# A nanobody against a DUF2794 domain-containing protein

The nanobody covers a surface of the DUF2794 domain-containing protein where a helix lies beside a strand, presenting hydrophobic side chains bordered by charged ones. All structures here are models, and computation alone decides whether an edit strengthens, weakens or maintains binding.

Target sequence: MSNVTPFPSQSAQGAKGPVGQTGFDRLELQRIMDLYGRMVAAGHWRDYAIDLGREAAIFSAFRRSAERPEFRIEKRPSLRHRQGMWALIGEAGHVLKRGAELQGILAPVERRLLKIVGD

Starting nanobody: QVQLQESGGGLVQPGGSLRLSCAASGFTVGESVMSWVRQAPGEGREWVSVIAPNSDLTYYVDSVKGRFTIARDNVKNTLYLLMDSLKSDDTAVYYCAKQNKDGGVARRNYWGQGTQVTVSS

Numbering runs sequentially along each chain, without an antibody scheme. Residues belong to the binder unless assigned to the target.

## CDR2, the target helix and neighbouring loops

The first design combines Tyr59 to Asp in CDR2 with Arg107 to Phe and Arg108 to Thr in CDR3. Predicted binding is weaker than at the start. Tyr59 lies against target Leu29, Gln30 and Met33 and hydrogen-bonds to target Asp34. Aspartate would remove the ring and bring like charges together, a plausible cost, although the variant has no reliable pose.

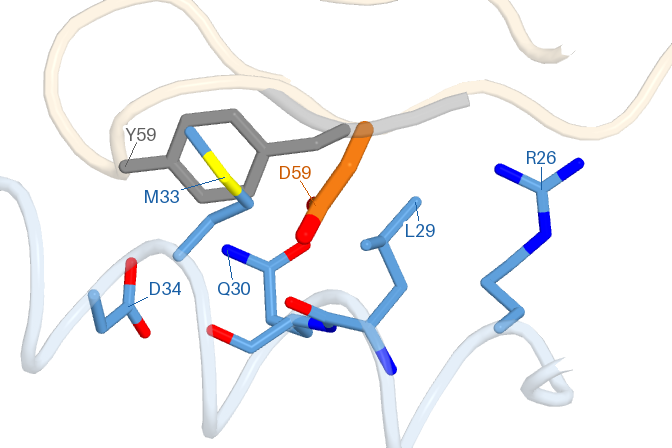
Tyr59 to Asp, overlaid on the earlier pose near target Met33 and Asp34, with the old side chain gray, the new orange and target residues blue. The close-ups each come from a single predicted structure, whose polar contacts are dashed; the text follows the consensus of the predictions, so the two can differ.

Val33 to Ser, Leu57 to Lys and Tyr59 to Asp together come out behind the starting design. Val33, in CDR1, originally meets target Tyr48 and Ile50, while Leu57 rests on target Phe24, Asp25, Arg26 and Leu29. The new contacts are uncertain, but all three edits make packing positions more polar.

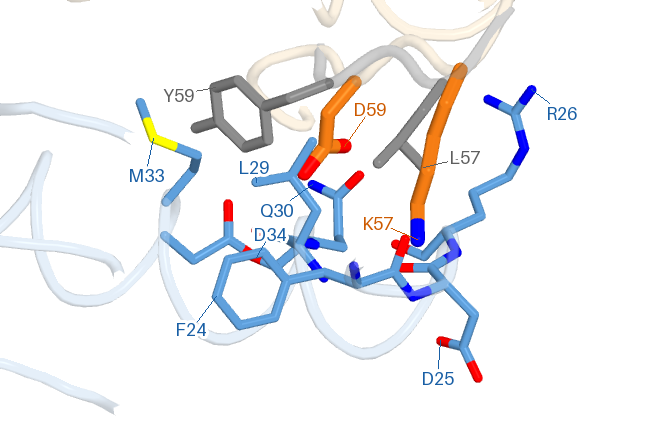
Tyr59 to Asp and Leu57 to Lys, overlaid on the earlier pose near target Phe24, Leu29 and Asp34.

With Val33 to Ala, Asn54 to Asp and Leu57 to Phe, predicted affinity falls. Asn54 only grazes target Ala15, so resizing the two packing residues seems the likelier cause, though no dependable model confirms it.

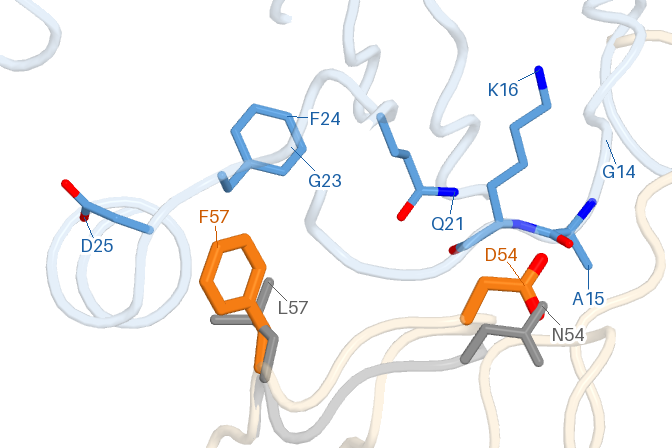
Leu57 to Phe and Asn54 to Asp, overlaid on the earlier pose near target Ala15 and Phe24.

Val33 to Leu, Leu57 to Phe and Arg107 to Tyr underperform in silico. Arg107 has no steady partner to lose. Positions 33 and 57 stay hydrophobic, so shape may matter there, but the variant's placement is unresolved.

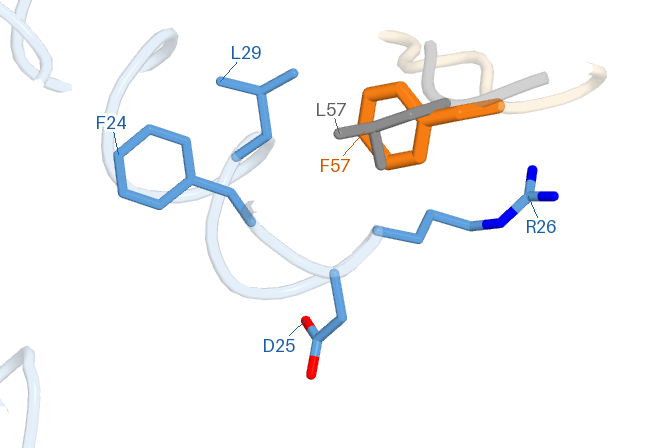
Leu57 to Phe beside target Phe24, Asp25, Arg26 and Leu29.

## CDR3 and the target strand

Asn54 to Asp, Asp102 to Arg and Val105 to Gly are jointly predicted to be damaging. The original residues make little or no contact, with Val105 just brushing target Glu67, and the new pose is uncertain. The contacts do not explain this result.

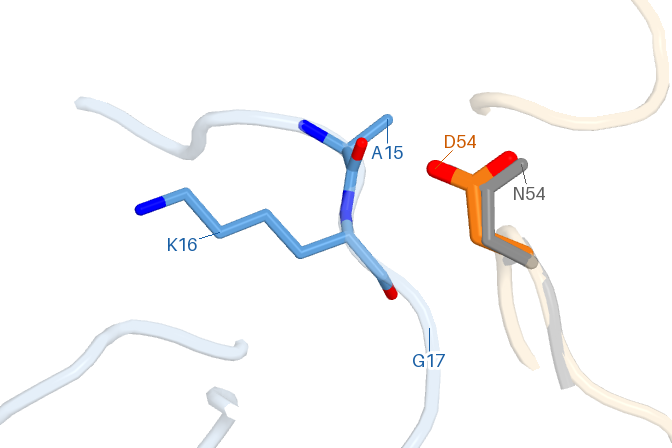
Asn54 to Asp, overlaid on the earlier pose near target Ala15, Lys16 and Gly17.

Ser35 to Thr, Val50 to Ile and Lys101 to Arg give weaker predicted binding. Originally, Ser35 skims target Tyr48, Val50 meets target Met33, and Lys101 forms a salt bridge with target Asp51. Each edit keeps the chemistry but adds bulk, which may fit poorly; no trustworthy pose is available to check.

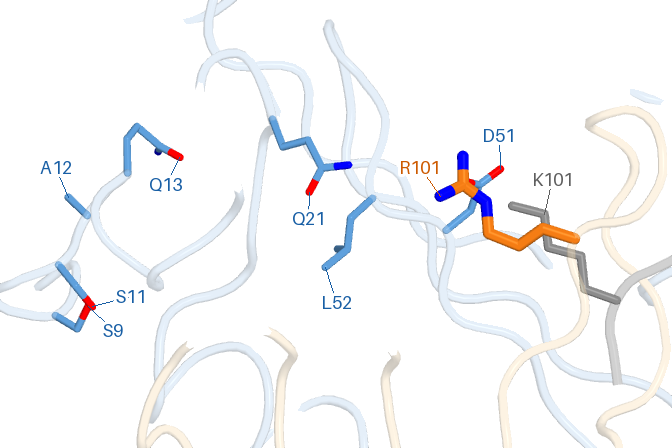
Lys101 to Arg near target Asp51 and Leu52.

A design with Glu31 to Arg, Gly104 to Asn and Asn109 to Val comes out behind in the prediction, leaving the start as the best design so far. Of the three, only Asn109 has a steady contact, a backbone hydrogen bond to target Asp47. Valine could keep that bond, and with the new pose uncertain, the cause remains open.

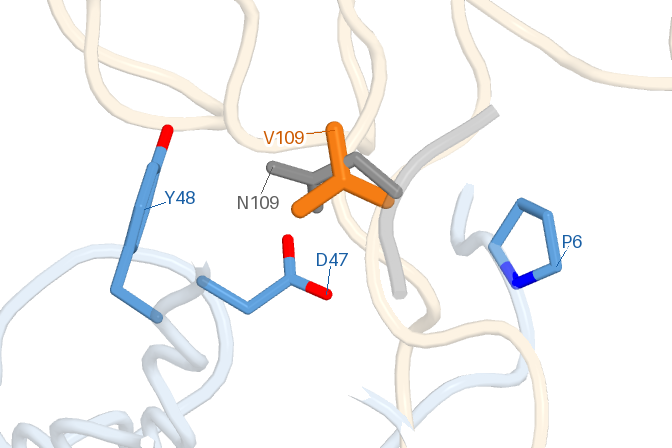
Asn109 to Val near target Asp47 and Tyr48.

## CDR2 and the target's N-terminal segment

Thr58 to Trp, Arg108 to Pro and Asn109 to Arg raise predicted affinity sharply, and all three are carried forward. Thr58 originally hydrogen-bonds to target Arg26. In the shifted pose, the broad tryptophan ring lies against target Phe7, Ser11 and Arg26, and the residue hydrogen-bonds to the backbone of target Phe7 and Pro8. Framework Arg45 also loses its like-charge neighbour, target Arg46. Neither Pro108 nor Arg109 holds a steady contact, but they may reshape CDR3, so the gain belongs to the set.

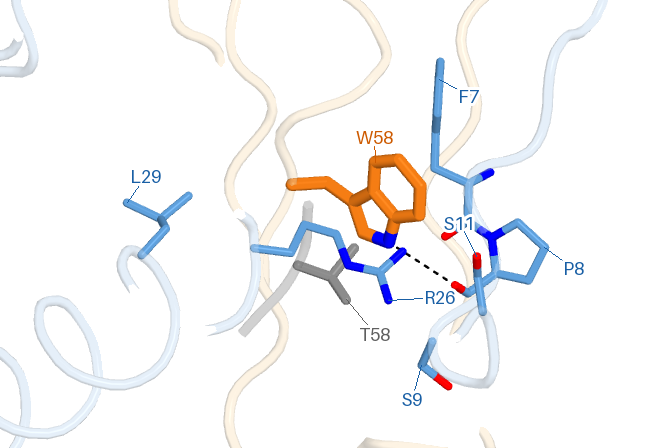
Thr58 to Trp among target Phe7, Pro8, Ser11 and Arg26.

On this new background, Trp58 to Thr, Ala106 to Ser and Arg107 to Lys make predicted binding much weaker. Threonine gives up the contacts with target Phe7 and scarcely reaches target Arg26. Ser106 only brushes target Phe62, where alanine packs, and position 107 stays peripheral. Both losses of packing may contribute.

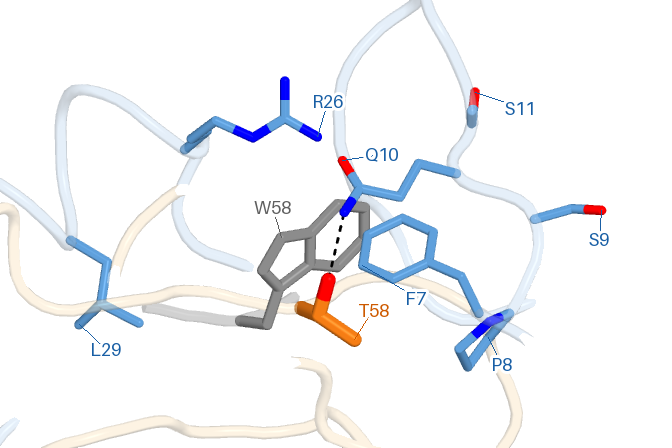
Trp58 to Thr near target Phe7, Pro8 and Arg26.

Ser35 to Asp, Asp56 to Asn and Leu57 to Lys come out far behind the best design so far. Asp35 gains a hydrogen bond to target Tyr48, and Asn56 one to target Gln21. However, Lys57 abandons leucine's patch on target Phe24, Leu29 and Leu52, while Val33 and Trp47 lose some packing as the pose moves. The new polar bonds apparently cannot repay the lost hydrophobic contact.

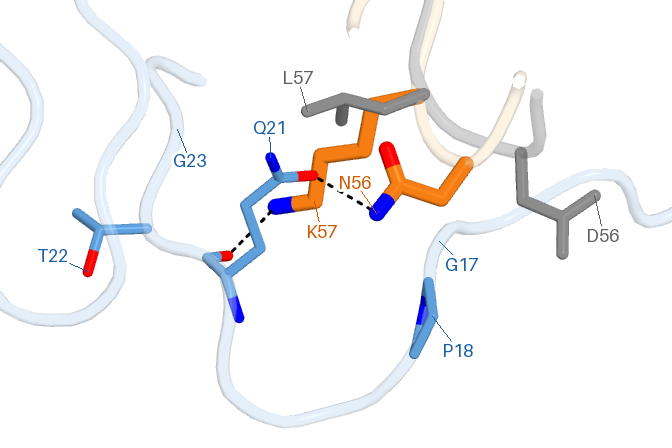
Leu57 to Lys and Asp56 to Asn near target Gly17 and Gln21, with the old binder overlaid on the new pose.

Predicted affinity falls steeply with Ser35 to Trp, Tyr59 to His and Arg107 to Asn. Histidine may cover the target helix less well than tyrosine, and tryptophan may crowd target Tyr48. Arg107 has only a glancing contact with target Asp47 to lose. Without a reliable pose, these explanations remain tentative.

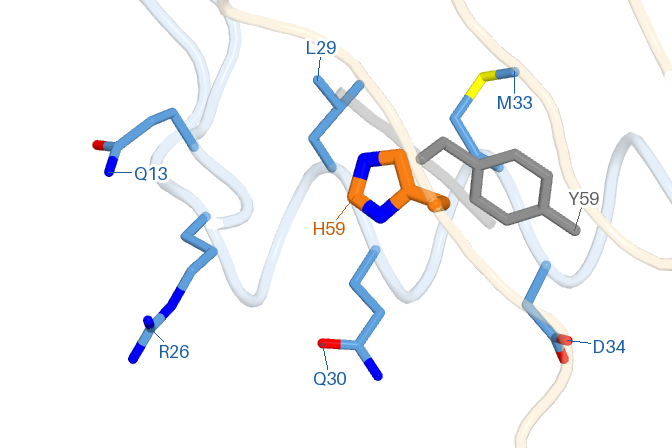
Tyr59 to His near target Leu29, Gln30, Met33 and Asp34.

Ala52 to Leu, Trp58 to Thr and Gly103 to His outperform the best design so far in silico, and all are kept. Where alanine hardly reaches target Leu52, the binder's longer leucine packs against target Leu29 and Ile50, spanning helix and strand. His103 has no steady partner. The pose shifts, and Arg109 now engages target Asp47 and Tyr48. These gains plausibly offset the lost contacts with target Phe7, so Trp58 is dispensable in this setting.

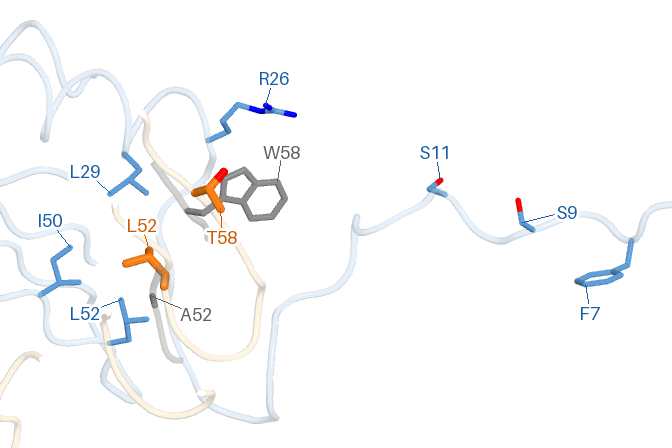
Trp58 to Thr and Ala52 to Leu near target Phe7, Leu29 and Ile50.

## The target strand and its flanking loop

Next, Ser35 to Asp, Gln99 to Trp and Val105 to Tyr are predicted to be severely damaging. Gln99 lies against target Ala49 and Ile50 and hydrogen-bonds to the latter's backbone, whereas the other two positions make only light contact. Tryptophan may be too bulky to replace that amide, and Asp35 may bury a charge, but the new geometry is undetermined.

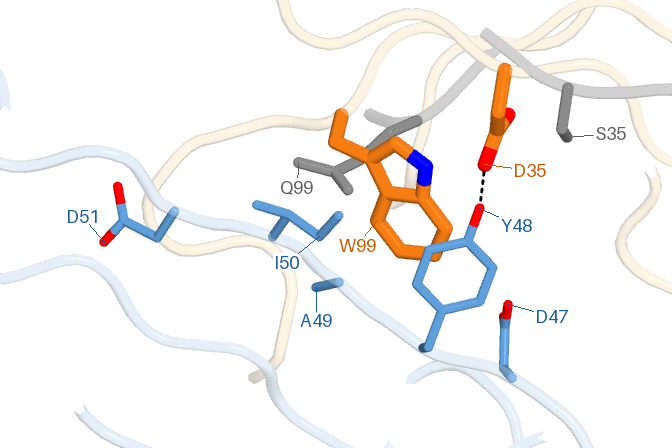
Gln99 to Trp and Ser35 to Asp near target Tyr48, Ala49 and Ile50.

Ala106 to Ser, Arg107 to Lys and Arg109 to Phe lower predicted affinity. Arg109 forms a salt bridge with target Asp47, hydrogen-bonds to the backbone of target Tyr48 and packs against that residue. Phenylalanine keeps only the packing. Positions 106 and 107 lose their faint contacts, and binder Leu52 slips off target Ile50.

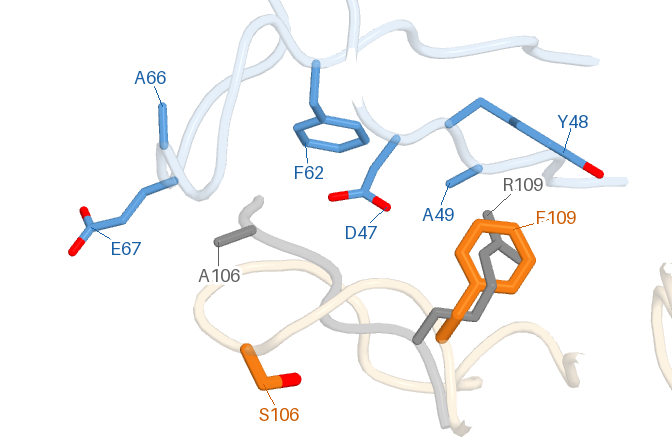
Arg109 to Phe and Ala106 to Ser near target Asp47, Tyr48 and Phe62.

Combining Val105 to Gly with Ala106 to Ser and Arg109 to Phe also underperforms in silico. Gly105 and Ser106 make little or no contact, and Phe109 again retains only packing. New hydrogen bonds, from Trp47 to target Tyr36 and His103 to target Asp51, appear insufficient. Losing arginine's polar contacts could explain both designs, although they also share Ser106.

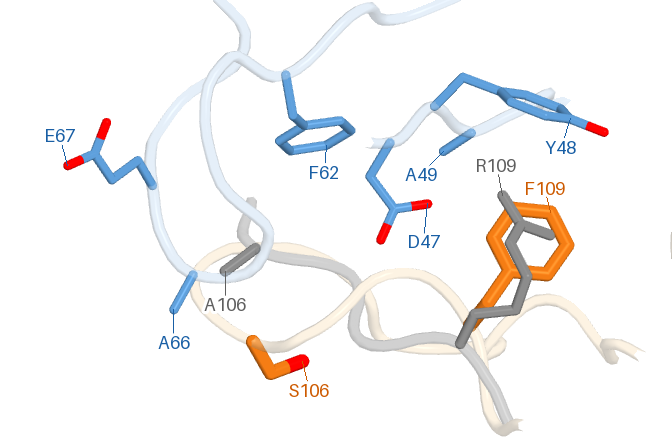
Arg109 to Phe and Ala106 to Ser near target Asp47, Tyr48 and Ala66.

## The patch between helix and strand

With Leu52 to Pro, Pro53 to Gln and Leu57 to Trp, predicted binding is far weaker. The original trio covers target Leu29, Ile50 and Leu52, along with target Asp25 and Arg26. Relocating a proline could distort CDR2, and tryptophan could overfill the site, though the variant cannot be placed with confidence.

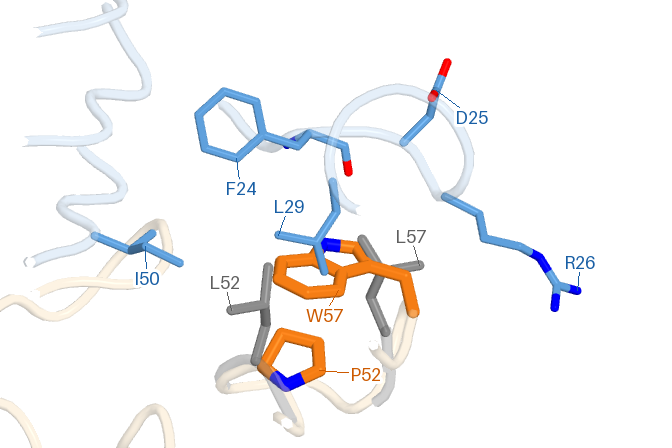
Leu57 to Trp and Leu52 to Pro, overlaid on the earlier pose near target Arg26, Leu29 and Ile50.

## The whole interface

The best design overall carries Ala52 to Leu, Gly103 to His, Arg108 to Pro and Asn109 to Arg, with position 58 back to threonine. Its interface is confidently modelled, and predicted binding is far stronger than at the start.

Final nanobody: QVQLQESGGGLVQPGGSLRLSCAASGFTVGESVMSWVRQAPGEGREWVSVILPNSDLTYYVDSVKGRFTIARDNVKNTLYLLMDSLKSDDTAVYYCAKQNKDHGVARPRYWGQGTQVTVSS

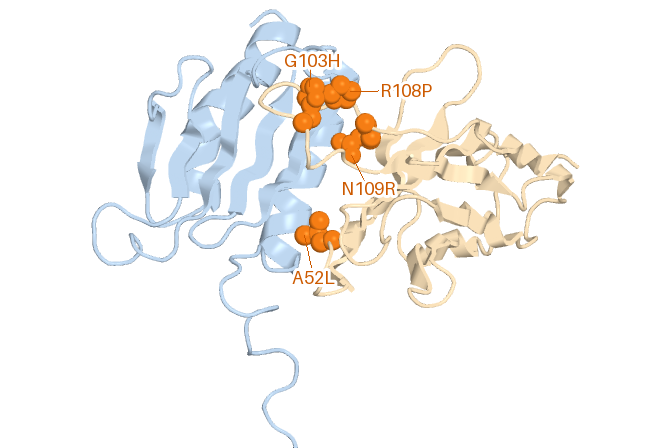
The final complex, with the target pale blue, the binder pale orange and side chains that differ from the start as orange spheres.

The predictions favor moderately sized nonpolar side chains, namely binder Val33, Leu52, Pro53 and Leu57, over the target's Leu29, Ile50 and Leu52. Aromatic residues extend this core: Tyr59 covers the helix and bonds to target Asp34, while framework Trp47 meets target Tyr36 and Tyr48. Along the strand, they favor Gln99 for backbone hydrogen bonding and Arg109 opposite target Asp47.

Designs fare worse in the predictions when they put charge or an aromatic ring at position 57, replace Val33, Tyr59 or Gln99, enlarge Ser35, or exchange Arg109 for phenylalanine. Because every edit comes in a group, these preferences are inferences, best applied with the whole pose in view.